The target is bacterial V-type ATP synthase subunit F.

Target sequence: MYKIAAIGDRDTVISFKVLGIDVFSIDNFENEEMSIQKIKSTIDYLASNKYGIIFITEEYAKRAEEVLERYKTEVLPMITLIPNNSGSLNLGMSKIDENIEKAIGTNIF

Starting minibinder: MSKKERKRRKRRKLIEILPILEDTFIQVFEQFEKNPKNREVLMELLEKLMPLMVEAKRLIKKYQ

In silico complex, binder last:
Amino acid sequence: MYKIAAIGDRDTVISFKVLGIDVFSIDNFENEEMSIQKIKSTIDYLASNKYGIIFITEEYAKRAEEVLERYKTEVLPMITLIPNNSGSLNLGMSKIDENIEKAIGTNIF
Amino acid sequence: MSKKERKRRKRRKLIEILPILEDTFIQVFEQFEKNPKNREVLMELLEKLMPLMVEAKRLIKKYQ
């Protein structure tokens, strides 16, 4: 029912397309104000069109802090950052697997 | 680009994406446990995320 989207530079977000996630690549503009407005309008559009999760690159999130703050108190959309440094993959993979096993073990799905 | 090179590129991209999906799943799950008023909506998000993580893991192994 709810959809998932990814917002950011083309090179980063096109990778999400491999999994069938809707991608909204926003090219860097020479005009910073136009870039901010495009990011804001994209987020507002997605929020109004049944997107429950929005992935956004950290760089673009910083440009649109005002819009992100607007949705921070809402249950949907849940806006999640795509980290600039993929080297942070050293976030305990065993810890993530443990929490997923807990979720599966409760059989709440 | 060759078929083999396309598969390796896809594998690398999936390896980068999977932890992001898993971290998001954990965040939604934590909210699900702590927010009884919105559990139905949060469950729908978990149900949407789970197959994406499973598929990403499967493809990473397949393209190995």

All structures and binding outcomes here are computed predictions, not measurements.

## Variant 1

The binder takes aspartate in place of Glu44, which touches target Tyr2, and phenylalanine in place of Leu49, which touches target Ile53. Together, the changes appear to disfavor predicted binding. Phe49 reaches target Ile4, Ile53 and Phe55, but the shorter Asp44 has no lasting contact. Either change could be responsible.

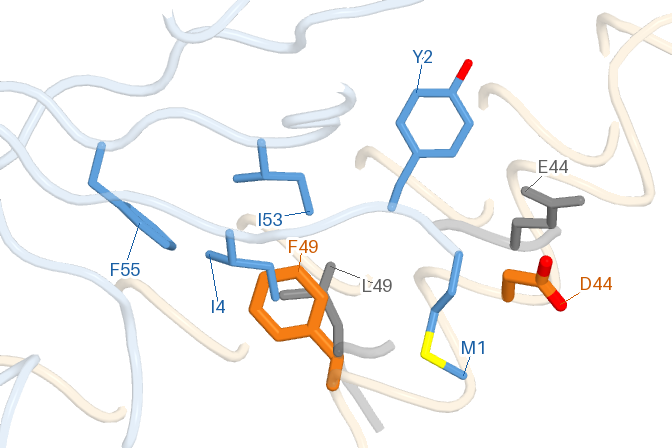
Binder Phe49 and Asp44 (orange) replace leucine and glutamate (gray) near target Tyr2, Ile4, Ile53 and Phe55 (blue). The close-ups each come from a single predicted structure, whose polar contacts are dashed; the text goes by what most predictions agree on, which may be fewer bonds.

## Variant 2

Valine goes in place of Ile26, which rests on target Ile96 and Asn99. The modelled interaction is essentially unaffected, and the baseline stays. Val26 meets target Asn99 and Ile100, apparently an even trade.

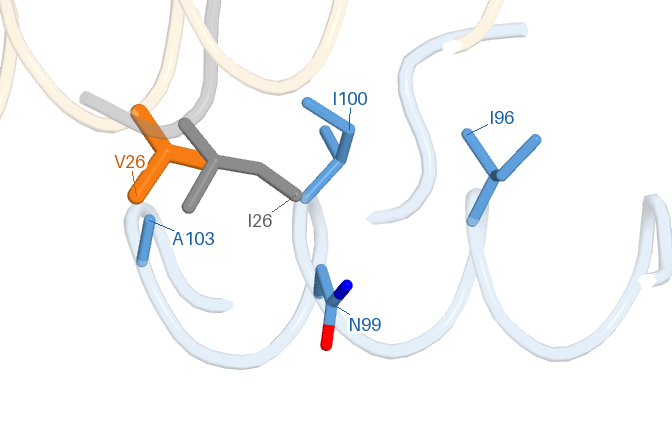
Valine in place of binder Ile26, with target Ile96, Asn99 and Ile100.

## Variant 3

This variant has tyrosine in place of Leu21, which touches target Phe55, and histidine in place of loop residue Asn38, which touches target Val75. Predicted binding deteriorates versus the baseline. No reliable pose emerges, so contacts cannot explain the loss.

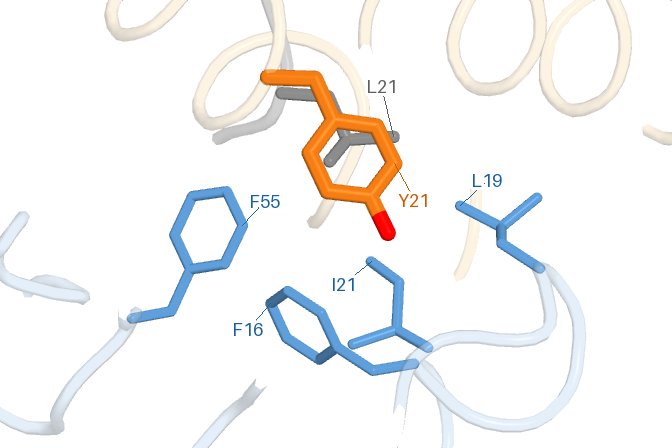
Tyrosine in place of binder Leu21, with target Phe16, Leu19, Ile21 and Phe55.

## Variant 4

Tyrosine goes in place of Leu14, which lies against target Val18 and Leu19, and asparagine in place of Gln31, which grazes target Met78. The expected effect is that binding gets much stronger, and this becomes the baseline. Tyr14 meets target Ser15 and Leu19, Asn31 still grazes Met78, and binder Glu44 gains a hydrogen bond to the target's Tyr2 backbone. A hydroxyl-bearing ring may suit the partly polar patch, though neither change is isolated.

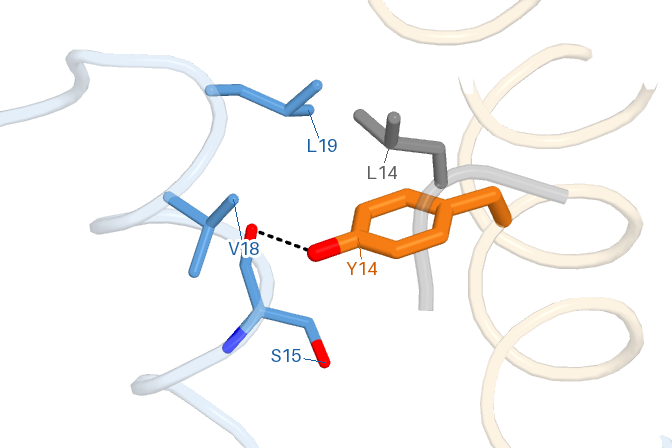
Tyrosine in place of binder Leu14, with target Ser15, Val18 and Leu19.

## Variant 5

The changes are valine in place of Ile20, which contacts target Phe55, Ile82 and Pro83, and alanine in place of Glu33, which brushes target Ala103. Together they appear binding-neutral in the prediction, and neither is kept. The pose shifts, and Val20 retains target Phe55 and Pro83, which may suffice.

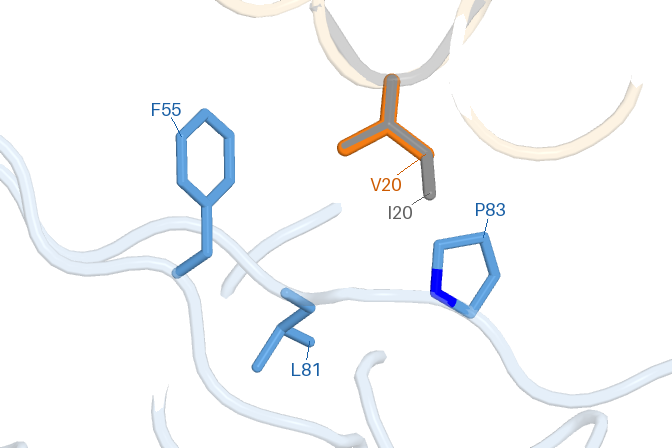
Valine in place of binder Ile20 near target Phe55 and Pro83, with the old binder overlaid on the new pose.

## Variant 6

Lysine goes in place of Leu45, which sits on target Gly52, Ile53 and Leu76, and aspartate in place of Lys48, which touches target Tyr2. The predicted interaction suffers badly. The binder cannot be placed reliably. Burying a charge in a nonpolar patch is a plausible cause, but Asp48 may contribute.

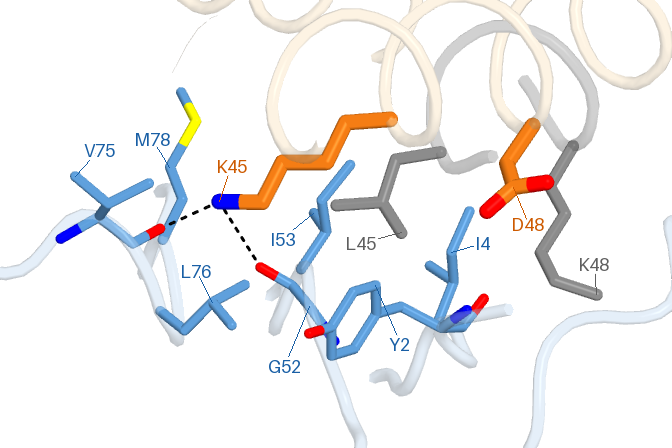
Lysine and aspartate in place of binder Leu45 and Lys48, with target Tyr2, Ile53 and Leu76.

## Variant 7

The binder takes valine in place of Leu52, which contacts target Leu19 and Ile21. Predicted binding holds steady, and the baseline stays. Val52 keeps both partners, so a smaller hydrophobic residue seems adequate.

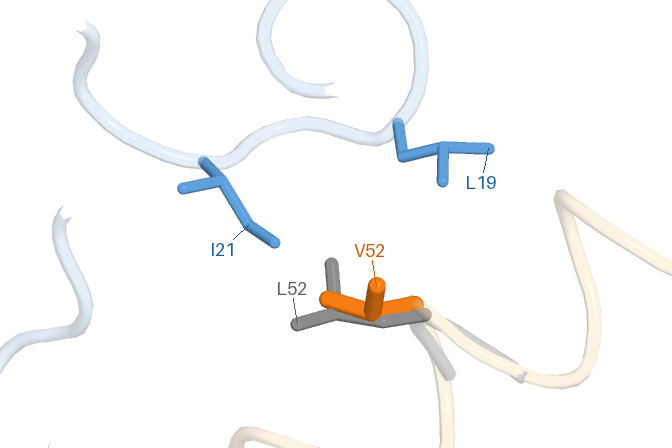
Valine in place of binder Leu52 near target Leu19 and Ile21, with the old binder overlaid.

## Variant 8

Tyrosine goes in place of Glu16, which hydrogen-bonds to target Ser86, and methionine in place of Val54, which touches target Phe109. The expected effect is weaker binding. Tyr16 lies against target Ile82 and Ser86 and bonds to the Pro83 backbone, while Met54 finds no stable partner. The new contacts may not repay those lost.

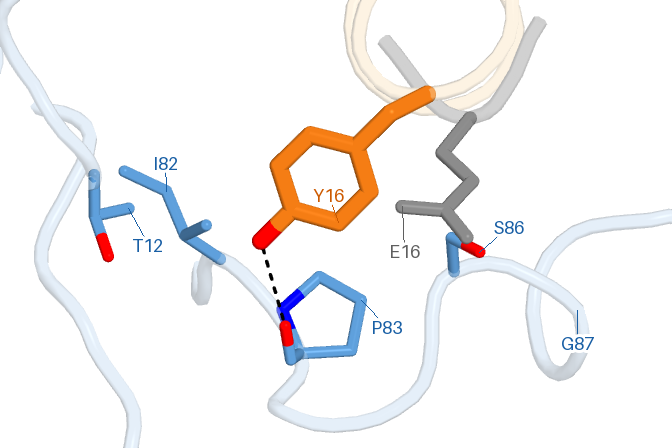
Tyrosine in place of binder Glu16, with target Ile82, Pro83 and Ser86.

## Variant 9

The change is phenylalanine in place of Leu59, which skims target Val18 and Leu19. Taken on its own, it appears to strongly disfavor predicted binding. Phe59 holds no contact, and binder Tyr14 and Glu16 lose target Ser15 and Ser86, respectively. The bulky ring may alter how the helices sit.

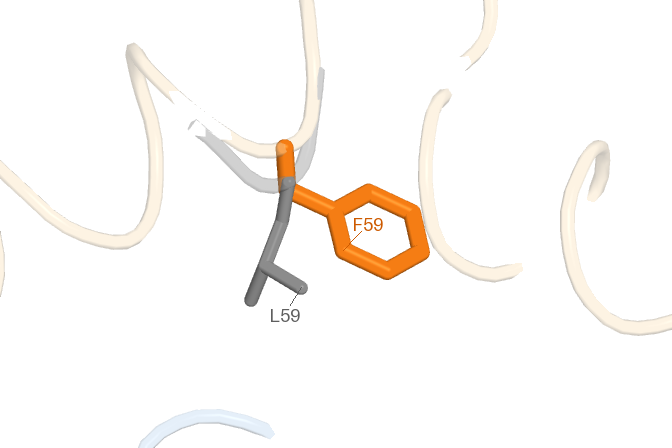
Phenylalanine in place of binder Leu59, with the old binder overlaid and no target residue near enough to draw.

## Variant 10

Methionine goes in place of Phe25, which nestles against target Ile100, Ile104 and Ile108, and tyrosine in place of Lys57, which forms a salt bridge with target Asp97 and touches Phe109. The modelled interaction suffers. Neither new residue engages the target steadily. Flexible methionine may fit the isoleucine cluster less well than a ring.

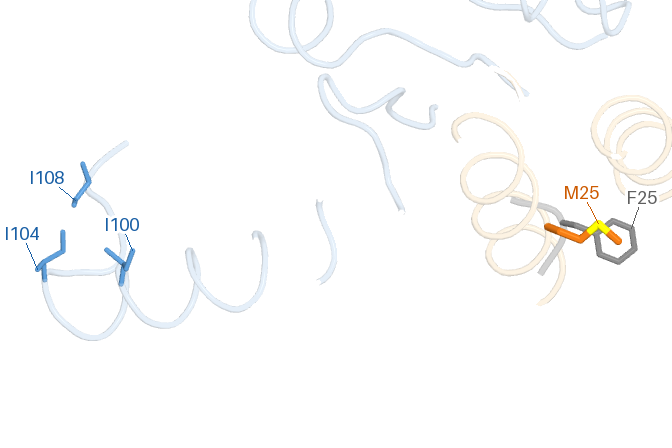
Methionine in place of binder Phe25, with target Ile100, Ile104 and Ile108.

## Variant 11

This variant has tryptophan in place of Lys57, the partner of target Asp97 and Phe109. Predicted binding holds steady versus the baseline, which is retained. Trp57 loses both contacts, so the salt bridge looks dispensable. That casts suspicion on the Phe25 change in variant 10 without proving it responsible.

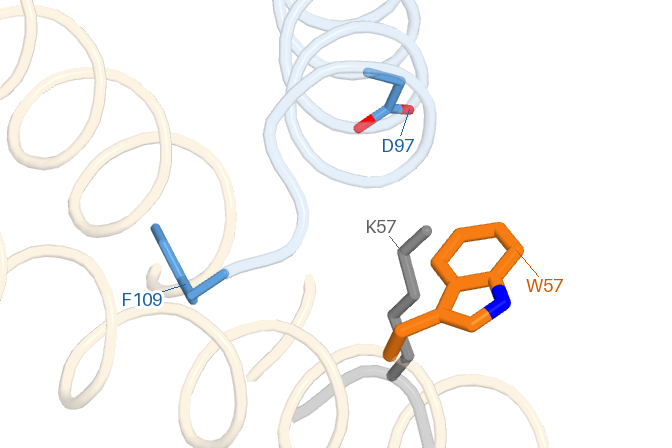
Tryptophan in place of binder Lys57, with target Asp97 and Phe109.

## Variant 12

Leucine returns in place of Tyr14, which touches target Ser15 and Leu19, and arginine goes in place of Phe29, which touches target Ala103 and Ile104. Binding is expected to get much weaker. The pose shifts, Leu14 meets target Val18 and Leu19, and Arg29 has no steady partner. This fits a preference for tyrosine at binder position 14, though arginine may share the cost.

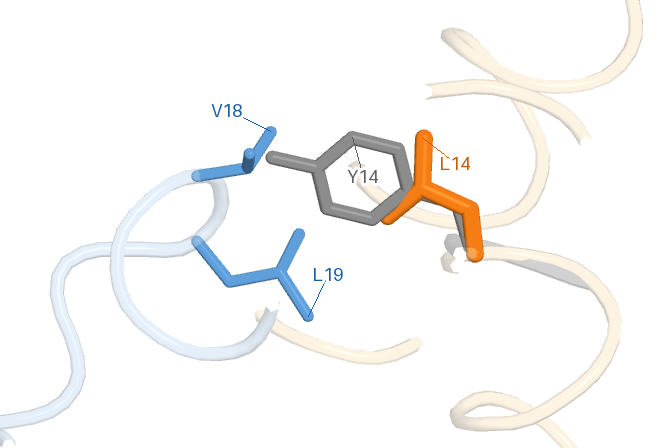
Leucine in place of binder Tyr14 near target Val18 and Leu19, with the old binder overlaid.

## Variant 13

Threonine goes in place of Leu45, which covers target Gly52, Ile53 and Leu76. On its own, this change appears to strongly disfavor predicted binding. Thr45 keeps only Ile53, and binder Glu44 and Lys48 let go of target Tyr2. Threonine is probably too small and polar to fill the patch and hold its neighbors in position.

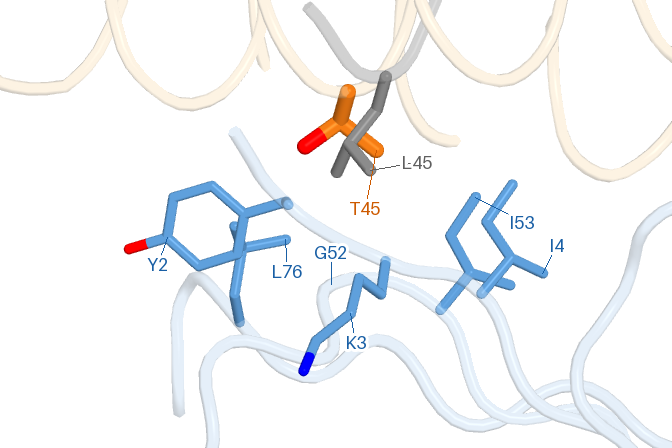
Threonine in place of binder Leu45, with target Tyr2, Gly52, Ile53 and Leu76.

## Variant 14

The binder's loop takes histidine in place of Asn35, which only grazes target Val75. The predicted interaction benefits, and this becomes the baseline. His35 settles against Val75, probably because its ring offers a broader surface. Binder Met50 also takes over from Met53 against target Phe109.

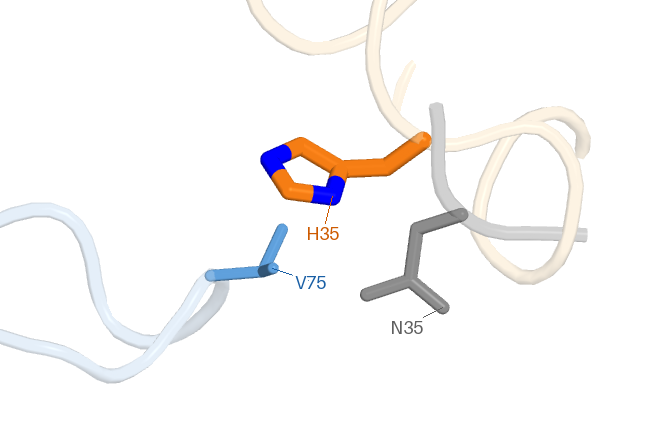
Histidine in place of binder Asn35, with target Val75.

## Variant 15

Lysine goes in place of Phe29, which touches target Ala103, and glutamine in place of Glu44, which hydrogen-bonds to the backbone of target Met1 and Tyr2. Computed binding holds steady, and the baseline stays. In a shifted pose, Lys29 has no lasting contact, while Gln44 keeps the Tyr2 bond. Hydrogen bonding may matter more there than charge.

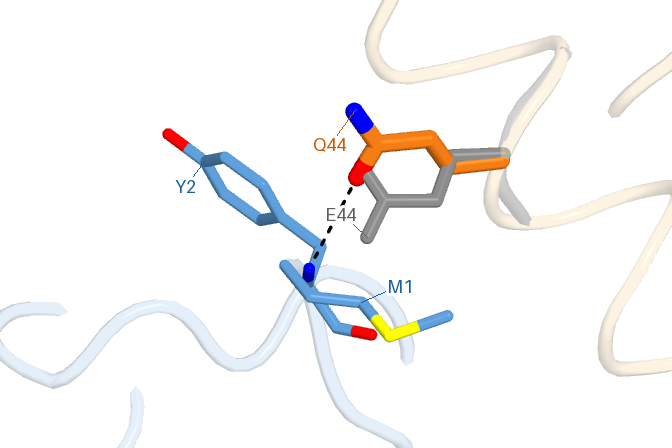
Glutamine in place of binder Glu44 near target Met1 and Tyr2, with the old binder overlaid.

## Variant 16

The changes are tyrosine in place of Ile26, which contacts target Ile96 and Ile100, and arginine in place of Glu44, the partner of target Met1 and Tyr2. The expected effect is much weaker binding. Tyr26 merely brushes target Phe109, and Arg44 loses the backbone bonds, perhaps because its side chain cannot accept them. Either loss could matter.

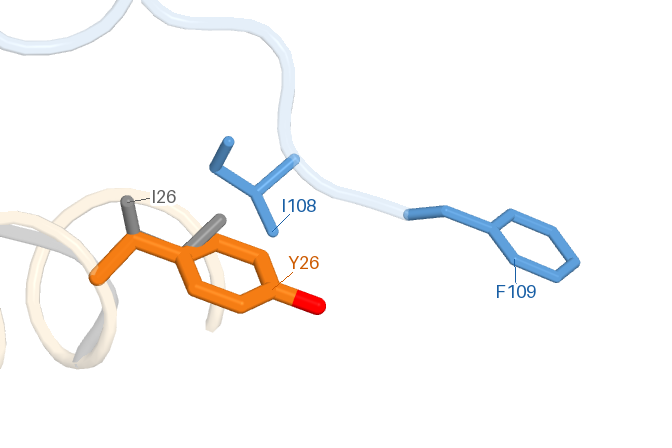
Tyrosine in place of binder Ile26 near target Ile108 and Phe109, with the old binder overlaid.

## Variant 17

Serine goes in place of Glu30, which has no regular target partner, and leucine in place of Lys48, which leans on target Tyr2. Together they appear to strongly disfavor predicted binding. Leu48 touches target Tyr2 and Ile4, but binder Glu44 loses its Tyr2 bond and binder His35 leaves target Val75. These indirect losses may outweigh the added packing.

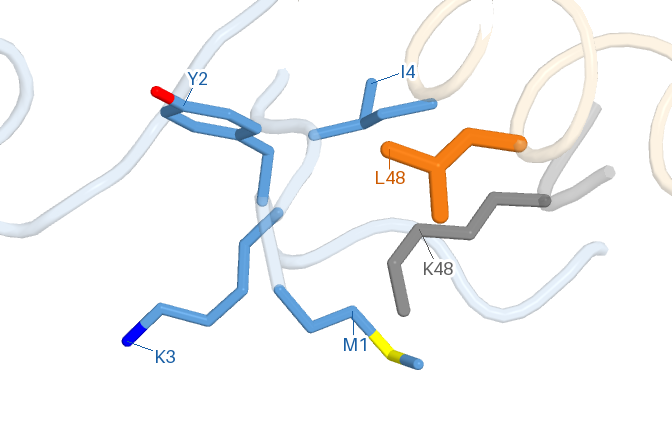
Leucine in place of binder Lys48, with target Met1, Tyr2 and Ile4.

## Variant 18

The binder takes glutamate in place of Val41, which contacts target Tyr2 and Leu76. The modelled interaction is essentially unaffected, and the change is not kept. Glu41 retains both partners, perhaps through the nonpolar stem of its side chain.

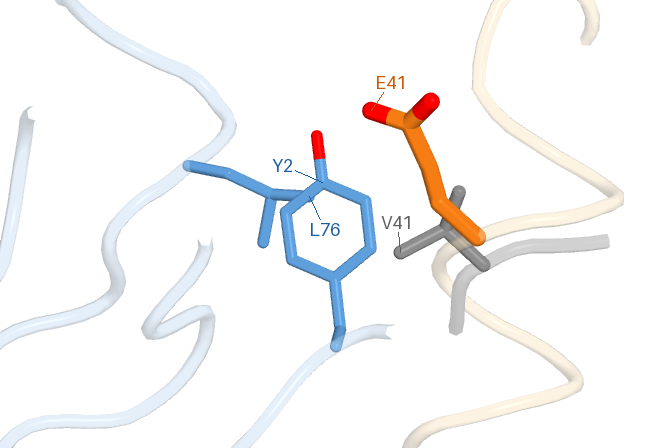
Glutamate in place of binder Val41, with target Tyr2 and Leu76.

## What the predictions favor

The best design is variant 14, predicted to bind far better than the start. It carries tyrosine in place of Leu14, asparagine in place of Gln31 and histidine in place of Asn35.

Final sequence: MSKKERKRRKRRKYIEILPILEDTFIQVFENFEKHPKNREVLMELLEKLMPLMVEAKRLIKKYQ

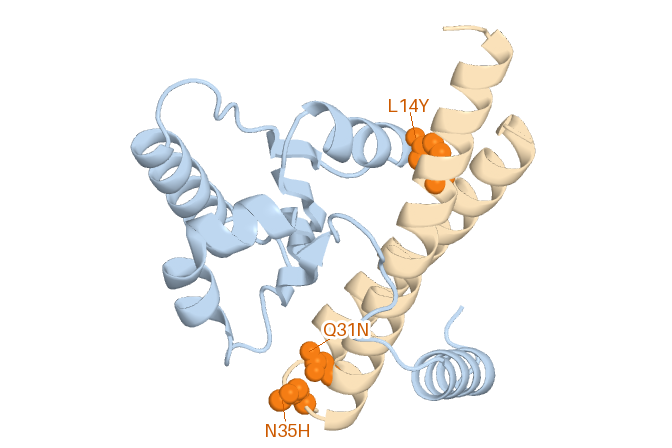
The final complex, with the target pale blue, the binder pale orange and the changed side chains as orange spheres.

The predictions favor a mostly hydrophobic face across both binder helices. The clearest preference is for leucine at position 45, against target Gly52 and Ile53. Binder Ile20, Leu21, Thr24 and Leu49 extend the packing over target Ile53 and Phe55, while binder Phe25 and Ile26 meet the target's C-terminal region. Around this core, binder His35 is favored against target Val75. Paired changes also suggest tyrosine at position 14, beside target Ser15 and Leu19, and a long hydrogen-bond acceptor at 44 for the target's N-terminal backbone.

Valine is tolerated at binder positions 20, 26 and 52, as is glutamate at 41, and neither Phe29 nor Lys57 seems essential. The predictions argue against small polar or charged residues at 45 and phenylalanine at 59. With less certainty, because the changes come in pairs, they also disfavor tyrosine at 21 or 26, methionine at 25, aspartate or arginine at 44, and aspartate or leucine at 48.